# Fitting a minibinder to a DUF2294 domain

The surface this binder covers is a stretch of β-strands, where hydrophobic side chains sit among polar ones, bordered by loops and by helices carrying charged residues. It belongs to a DUF2294 domain-containing protein from Solirubrobacterales, and the binder is a 64-residue miniprotein with three helices.

Target sequence: MSSAQPAAPDRGSPRSAIANAVVRLHAEHYGRGPTRARAHLGDDHVLVVLEDVLTVAERTLVRHGHGDKVKAARESFNDALRGEFVAAVEGIIGRRVRACLCQLHLEPEVAMELFMLEPAA

Starting binder: QIIKAFGYDLDNEEEAALIALKIFLKFMEEDMKNGTGVTESNEDQYKLLKELVEKYEKKILKKR

Here is the predicted structure of the unmutated complex.
Amino acid sequence: MSSAQPAAPDRGSPRSAIANAVVRLHAEHYGRGPTRARAHLGDDHVLVVLEDVLTVAERTLVRHGHGDKVKAARESFNDALRGEFVAAVEGIIGRRVRACLCQLHLEPEVAMELFMLEPAA
Amino acid sequence: QIIKAFGYDLDNEEEAALIALKIFLKFMEEDMKNGTGVTESNEDQYKLLKELVEKYEKKILKKR
Repeated sequence: MSSAQPAAPDRGSPRSAIANAVVRLHAEHYGRGPTRARAHLGDDHVLVVLEDVLTVAERTLVRHGHGDKVKAARESFNDALRGEFVAAVEGIIGRRVRACLCQLHLEPEVAMELFMLEPAA
Repeated sequence: QIIKAFGYDLDNEEEAALIALKIFLKFMEEDMKNGTGVTESNEDQYKLLKELVEKYEKKILKKR
């Protein structure tokens, strides 16, 4: 929730909005979101690093040797949800996304969502 | 419990982003080396990530 008196150009606001949107989408579709998200804005990309992303069930599967299945399922979900992630980022940053790259690493448990932007011309 | 030294304590966003990208590039290389299914899609993603890392490195070096 923004305050009633937002400061003029706050370069940190798009980063927070993107991180929050990504966390919310994870929570909506997986039942819980990552506990920490960091967004980085570059000239031609948006990078979101996520920590503590797995559900309890997924973490249980990883402990029992089924990590490859968890990674595959997350890839399928990311493919299915790509449009929602892209729309959220485009809506916040005001530029089109030309590619989305998602990676989940299990040890340590960390994920990346990388959005490549169309050139600003 | 994440890799804190790679971007947690840095206020320079470009350096923090580069460190994070390098970590994920290394993770992808390890997956490919361990036979975690190297496909044409994975190679395209690897090239894209590697190109981005190189762009950041050049940009940071120009700033000293």

Every structure and outcome here comes from a prediction model, not a measurement, and real binding may differ. Each variant is built on the best design so far, the parent, and compared with it. Swaps always refer to binder residues.

## The target's loop at P108

The first variant is I2M + A16V + M28K + K55L. In the parent, I2 rests on target E51 and V110, A16 grazes target R38 and H40, M28 grazes target Q103, and K55 forms a salt bridge with target D44.

The predicted binding outcome is a wash, and the parent stays. The binder shifts, M2 moves onto target P108, K28 finds no steady partner, and the D44 bridge disappears. That bridge may be dispensable, or other changes may offset its loss.

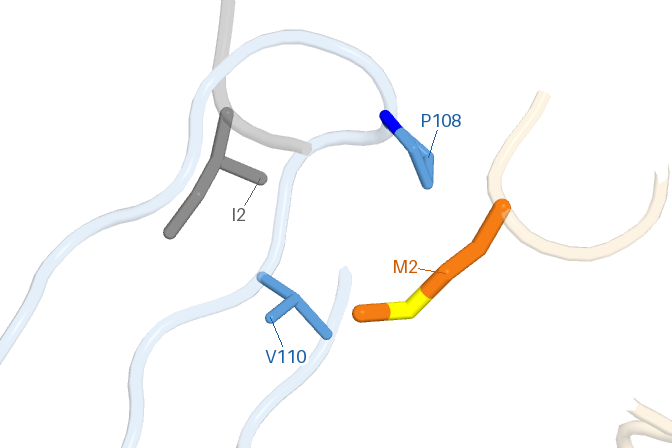
I2M near target P108 and V110, with the old binder laid onto the new pose; in close-ups the old side chain is gray, the new one orange and target residues blue. Each close-up shows one of several predicted models, with close polar atoms joined by dashes; the discussion ignores those that don't recur across predictions.

F27W changes a ring on the binder's second helix that lies against target H105 and P108.

In a word, the prediction is better, and this variant becomes the parent. W27 keeps both partners and also reaches target V110 and M112, while a shift in pose brings binder F6 onto target V49 and M112. The larger indole ring probably covers more of the hydrophobic surface between loop and strand.

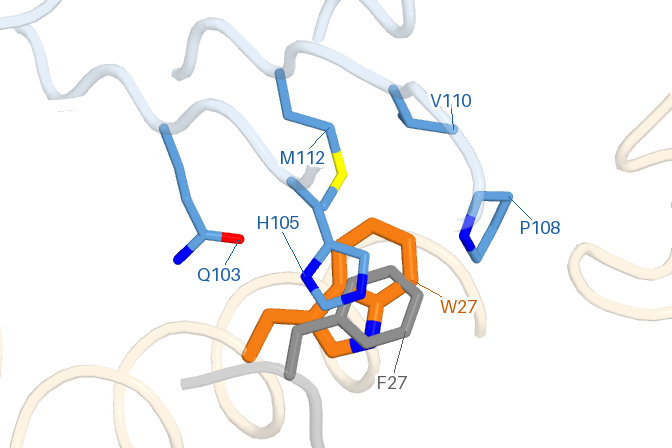
F27W with target Q103, H105, P108, V110 and M112.

## The patch around target V49 and V110

F6L replaces that first-helix ring, which now sits on target V49 and M112.

Introducing it is expected to lower binding, so the parent stands. L6 settles on target V110 instead, and binder Y8 loses its hold on target H40. Leucine is still hydrophobic, but it may be too small to span the patch as phenylalanine does.

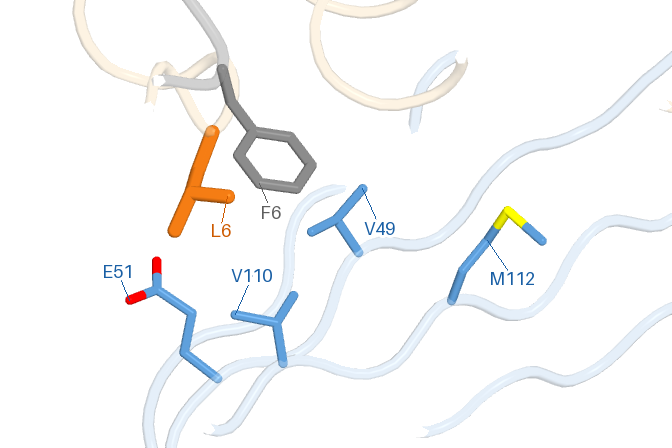
F6L with target V49, E51, V110 and M112.

Next is I2Y + A20L + M28S + K59N. Binder I2 contacts target E51, P108 and V110, and A20 hovers over target H40, L47, V49 and M112. M28 brushes target Q103, and K59 pairs with target D43.

Against the parent, the computed outcome is a large loss. L20 reaches target V49, but the pose moves, Y2 only skims target P108, and N59 has no steady contact. Poorer packing at position 2 and the missing salt bridge are both plausible causes.

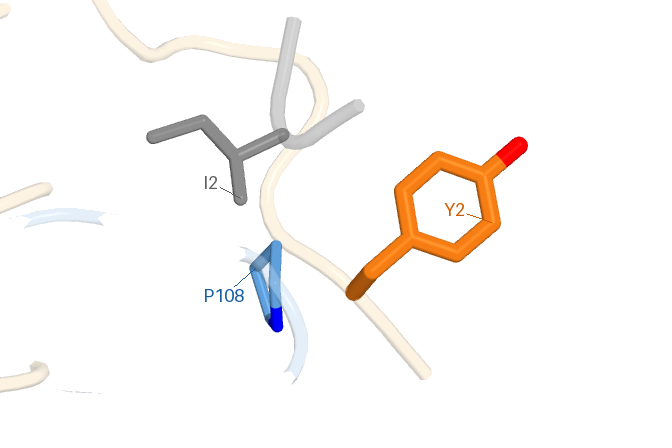
I2Y near target P108, with the old binder laid onto the new pose.

## The charged rim and the strands inside it

D31K reverses the charge of a second-helix residue that forms a salt bridge with target K71.

The prediction, summed up, is far worse, and the swap is dropped. K31 makes no steady contact, the binder shifts, and its F6 leaves target V49 and M112. Since this swap comes alone, the likely reading is that trading attraction to K71 for repulsion unsettles the wider interface.

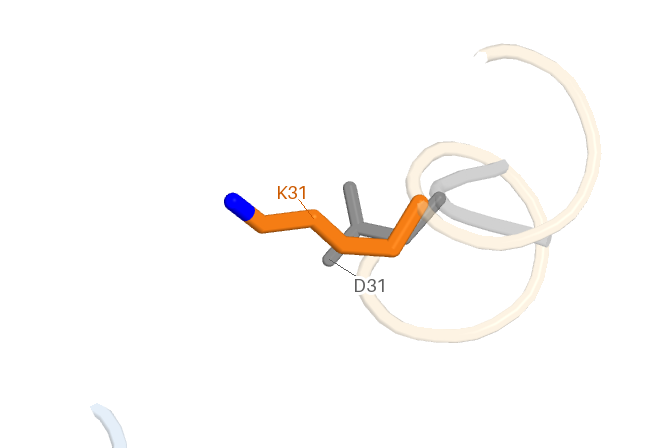
D31K, with the old binder laid onto the new pose and no target residue near enough to draw.

A17I + A20I + W27Y + M28L runs along the second helix. A17 sits on target H40, A20 lightly touches the area around target V49, W27 spans target H105, P108, V110 and M112, and M28 grazes target Q103.

These swaps are predicted to lower binding sharply, and none is kept. In a shifted pose, I17 adds target L47 and I20 meets target V49, but Y27 holds only target H105. The smaller, more polar ring is a suspect, though crowding from the isoleucines could also contribute.

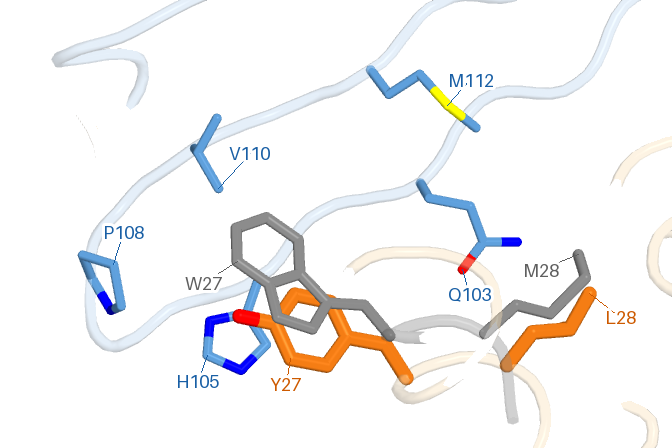
W27Y and M28L with target Q103, H105, P108, V110 and M112.

## Around target R15, R38 and H40

Y8P + E13K + F24M + K55L touches several parts of the interface. Y8, in a binder loop, lies against target R38 and H40 and hydrogen-bonds to the latter. E13 also bonds to H40 and forms salt bridges with target R15 and R38. F24 sits centrally among target L47, L101, Q103, M112 and L114, and K55 pairs with target D44.

The predicted outcome is a heavy loss, leaving the parent in place. The model cannot place this variant with confidence, so new contacts are unknown. Losing two aromatic rings and putting lysine beside arginines could each be costly.

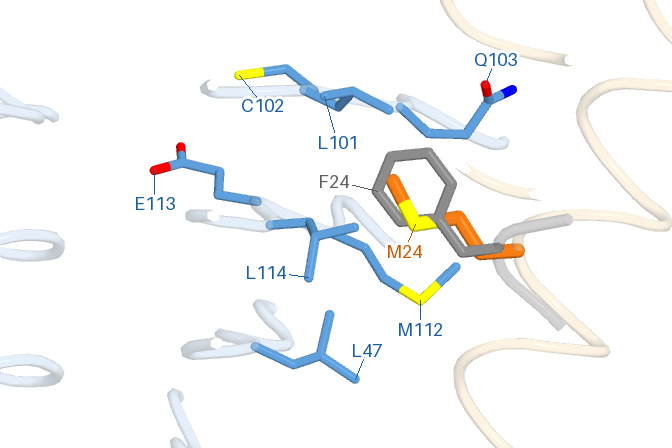
F24M with target L47, L101, Q103, M112 and L114 among the surrounding residues.

E13R + Q45M + K55A + K59I pairs another swap at the glutamate facing target R15 and R38 with three on the third helix. There Q45 leans on target L101, while K55 and K59 bridge to target D44 and D43.

In short, the prediction is much worse, and the variant is set aside. No reliable pose emerges. The swaps remove charge pairings on both sides of the site, which may explain the size of the drop.

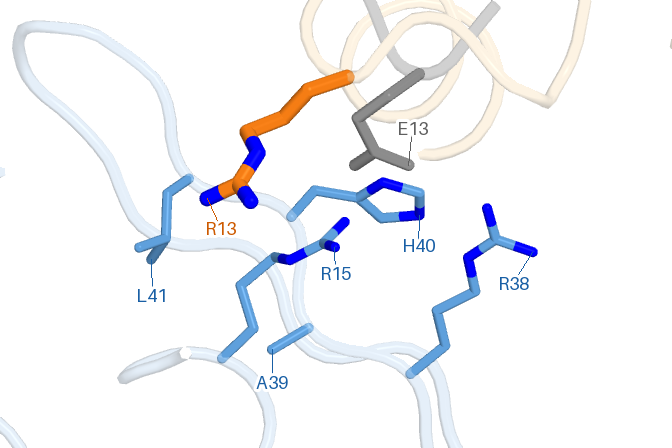
E13R near target R15, R38 and H40, with the variant laid onto the earlier design's pose.

In Y8I + A17Q + E30D + L49E, the old Y8 and A17 both rest on target H40. E30 just reaches target H105, and binder L49 skims target L101 and L114.

Introducing this set is expected to weaken binding greatly, so the parent stays. The pose is again uncertain. Isoleucine lacks tyrosine's ring and hydroxyl, and glutamate brings charge toward a hydrophobic surface, but neither effect is isolated.

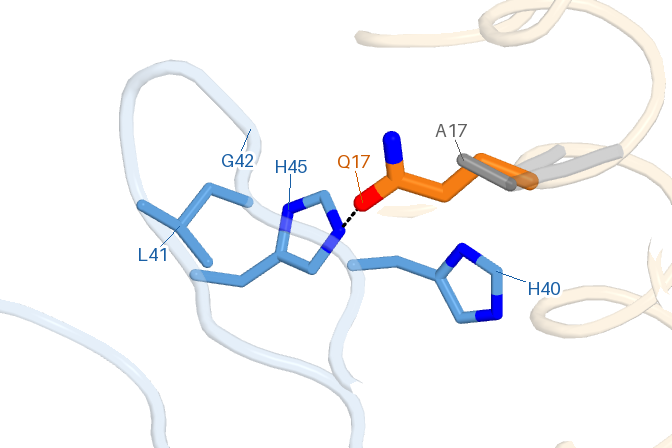
A17Q with target H40, L41, G42 and H45.

F6Y + Y8F + E13K + A20G starts from F6 on target V49 and M112, Y8 on target R38 and H40, E13 bridging target R15 and R38, and A20 just above target V49.

The modelled outcome is a loss, and the parent is unchanged. Y6 moves to target P108, F8 contacts target V49 and bonds to H40 through a backbone interaction, and K13 has no steady partner. New contacts between binder I3 and target R36 and E51 apparently do not make up for the lost salt bridges and rearranged packing.

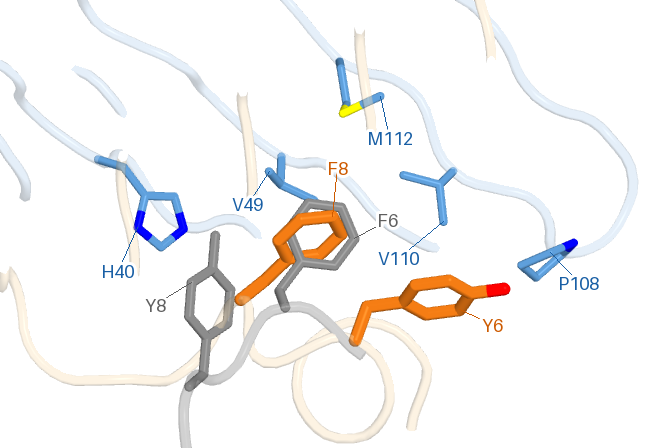
Y8F and F6Y near target H40, V49, P108, V110 and M112, with the old binder laid onto the new pose.

F6M + E13R + A20G + K55E revisits the F6 and A20 contacts near target V49, the E13 bridges to target R15 and R38, and the K55 bridge to target D44.

The predicted verdict is far worse, and nothing carries forward. There is no trustworthy pose to inspect, but both charge reversals would set like against like. Every variant with a positive residue at 13 has fallen behind, though always with other swaps present.

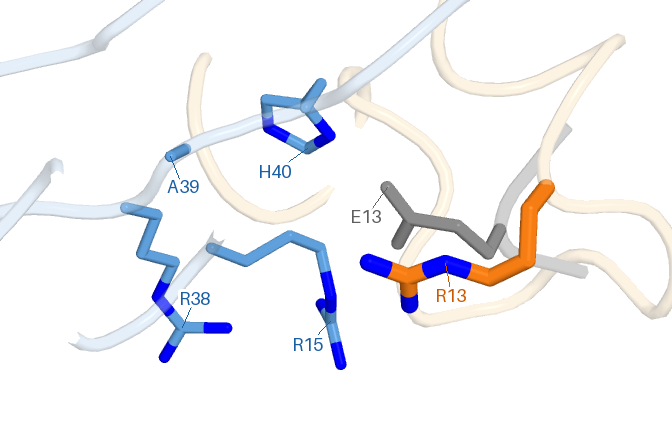
E13R with target R15, R38, A39 and H40.

## Across the target's strands

Q1S + F6L + I23K + Q45S alters two light contacts, Q1 with target R36 and I23 with target M112. It also changes F6, on target V49 and M112, and Q45, on target L101.

This combination is predicted to lower binding and is not kept. The pose shifts, S1 and K23 have no steady contacts, and L6 only brushes target V49 and V110, while S45 stays on L101. F6L is unfavorable alone, so it may account for much of this.

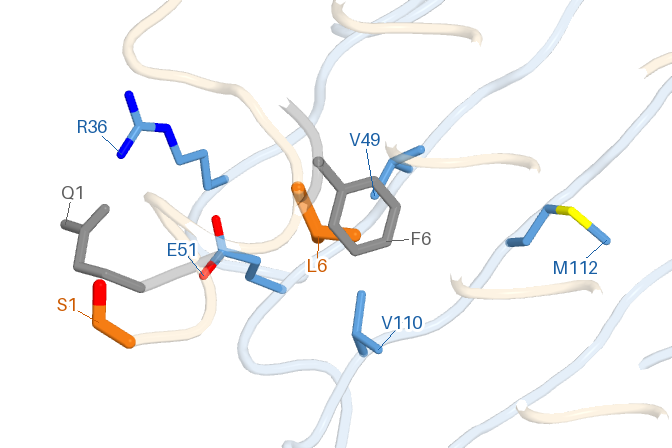
F6L and Q1S with target R36, V49, E51, V110 and M112.

Next comes I3R + A17V + A20I + L48I. Binder I3 has no steady partner, A17 sits on target H40, A20 scarcely reaches target V49 and its neighbors, and L48 rests on target M116.

The computed outcome is a gain, making this the new parent. R3 also lacks a steady partner, V17 keeps H40, I20 presses on V49, and I48 covers target L101 as well as M116. Branched hydrophobic side chains probably fill space over the strands. A20I also appeared in a much poorer variant, so its value may depend on the accompanying swaps.

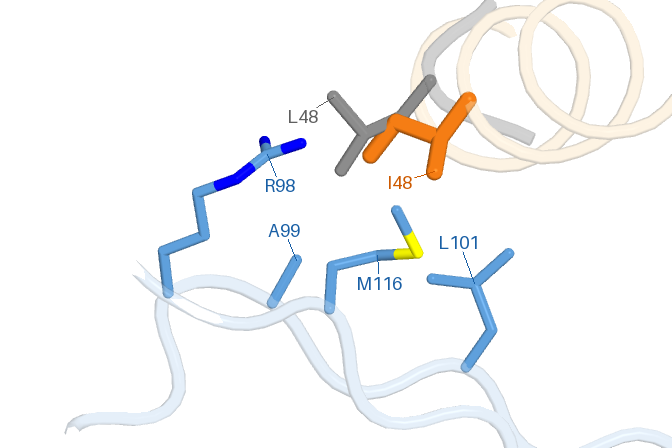
L48I with target R98, A99, L101 and M116.

V17A + W27Y + M28Y + Q45G changes V17 on target H40, W27 on target H105, P108 and V110, M28 on target Q103, and Q45 on target L101.

In brief, the prediction is far worse, and the parent holds. A17 and Y28 retain their partners, but G45 barely reaches L101 and Y27 again keeps only H105. The repeat suggests tyrosine cannot cover what tryptophan does, though glycine may also weaken the third helix.

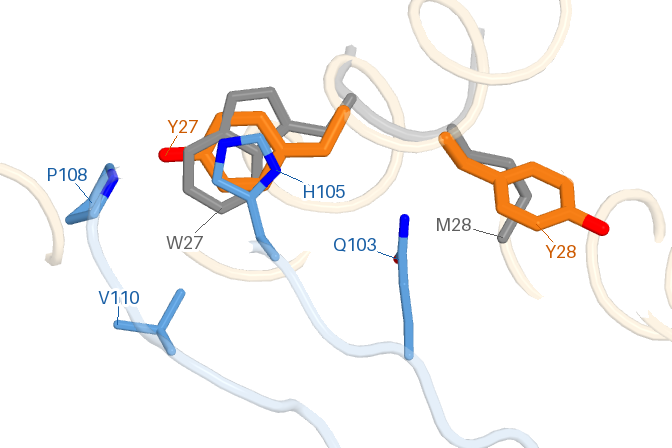
W27Y and M28Y with target Q103, H105, P108 and V110.

## Along the binder's third helix

I60V trims a residue near the binder's C-terminus that has no steady contact with the target.

Introducing it is expected to leave binding about the same, and the parent keeps I60. V60 makes no steady contact either, so the missing methyl group probably matters little to the interface.

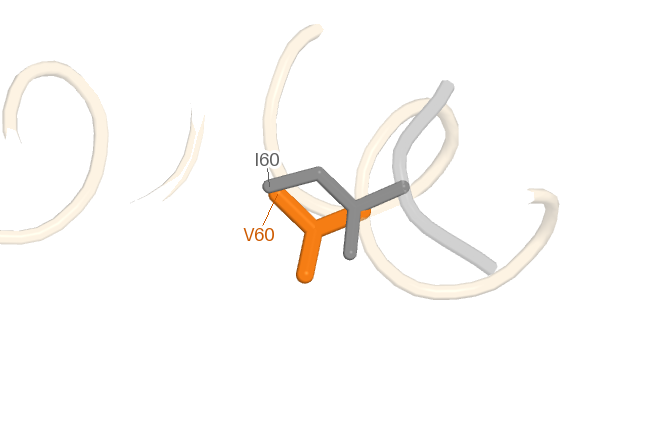
I60V, with no target residue near enough to draw.

In L18Y + T36I + N42R + Q45D, only the old Q45 has a steady partner, target L101.

The predicted outcome is a gain, and all four swaps are carried forward. R42 forms a salt bridge with target E75, I36 grazes target D68, D45 stays against L101, and Y18 makes no steady contact. The new charge pair is the most visible explanation, although no variant tests it alone.

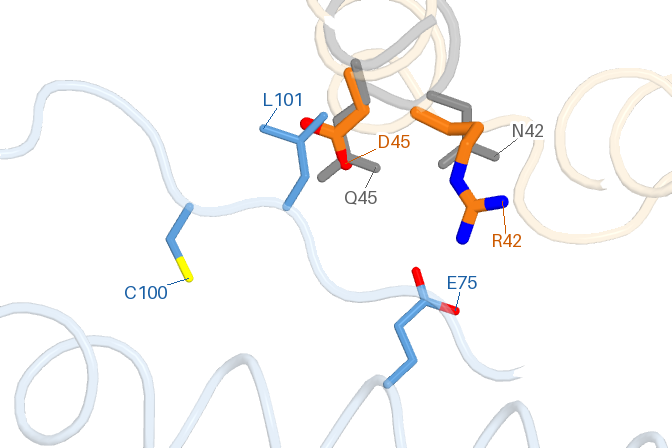
Q45D and N42R with target E75, C100 and L101.

## What the target wants

That last variant is the best overall, with a confidently modelled interface and predicted binding far better than the start. It carries F27W, then I3R + A17V + A20I + L48I, then L18Y + T36I + N42R + Q45D.

Final binder: QIRKAFGYDLDNEEEAVYIILKIFLKWMEEDMKNGIGVTESREDDYKILKELVEKYEKKILKKR

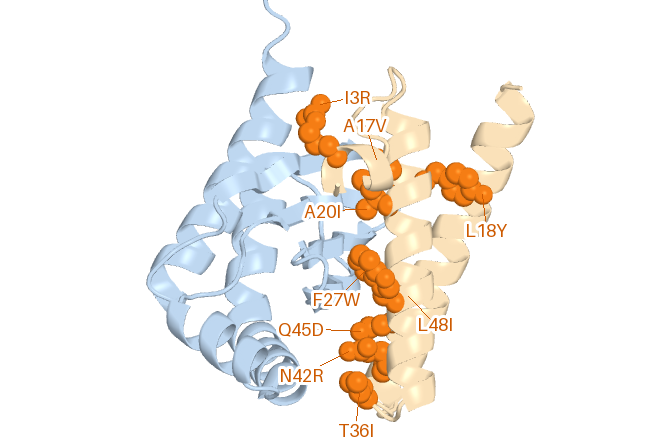
The final complex, with the target pale blue, the binder pale orange and side chains that differ from the start as orange spheres.

The predictions favor a hydrophobic center with aromatic rings in specific places. Single swaps support tryptophan over phenylalanine at binder position 27, against target H105, P108 and V110, and phenylalanine over leucine at 6, over target V49 and V110. Binder F24, on target Q103 and M112, and Y8, on target R38 and H40, also carry the interface, though they change only in groups. Aliphatic residues at binder positions 17, 20, 21, 48, 49 and 52 cover the rest of the strands.

At the rim, the predictions favor matched charges, most clearly binder D31 opposite target K71. Binder E13 opposite target R15 and binder R42 opposite target E75 have less direct support, and the pairing of binder K55 with target D44 may be optional. They argue against a positive charge at 31 or 13, leucine at 6 and, less certainly, tyrosine at 27. Binder R3 ends up near the like-charged target R38, so its place in the best design is no evidence that the target prefers it.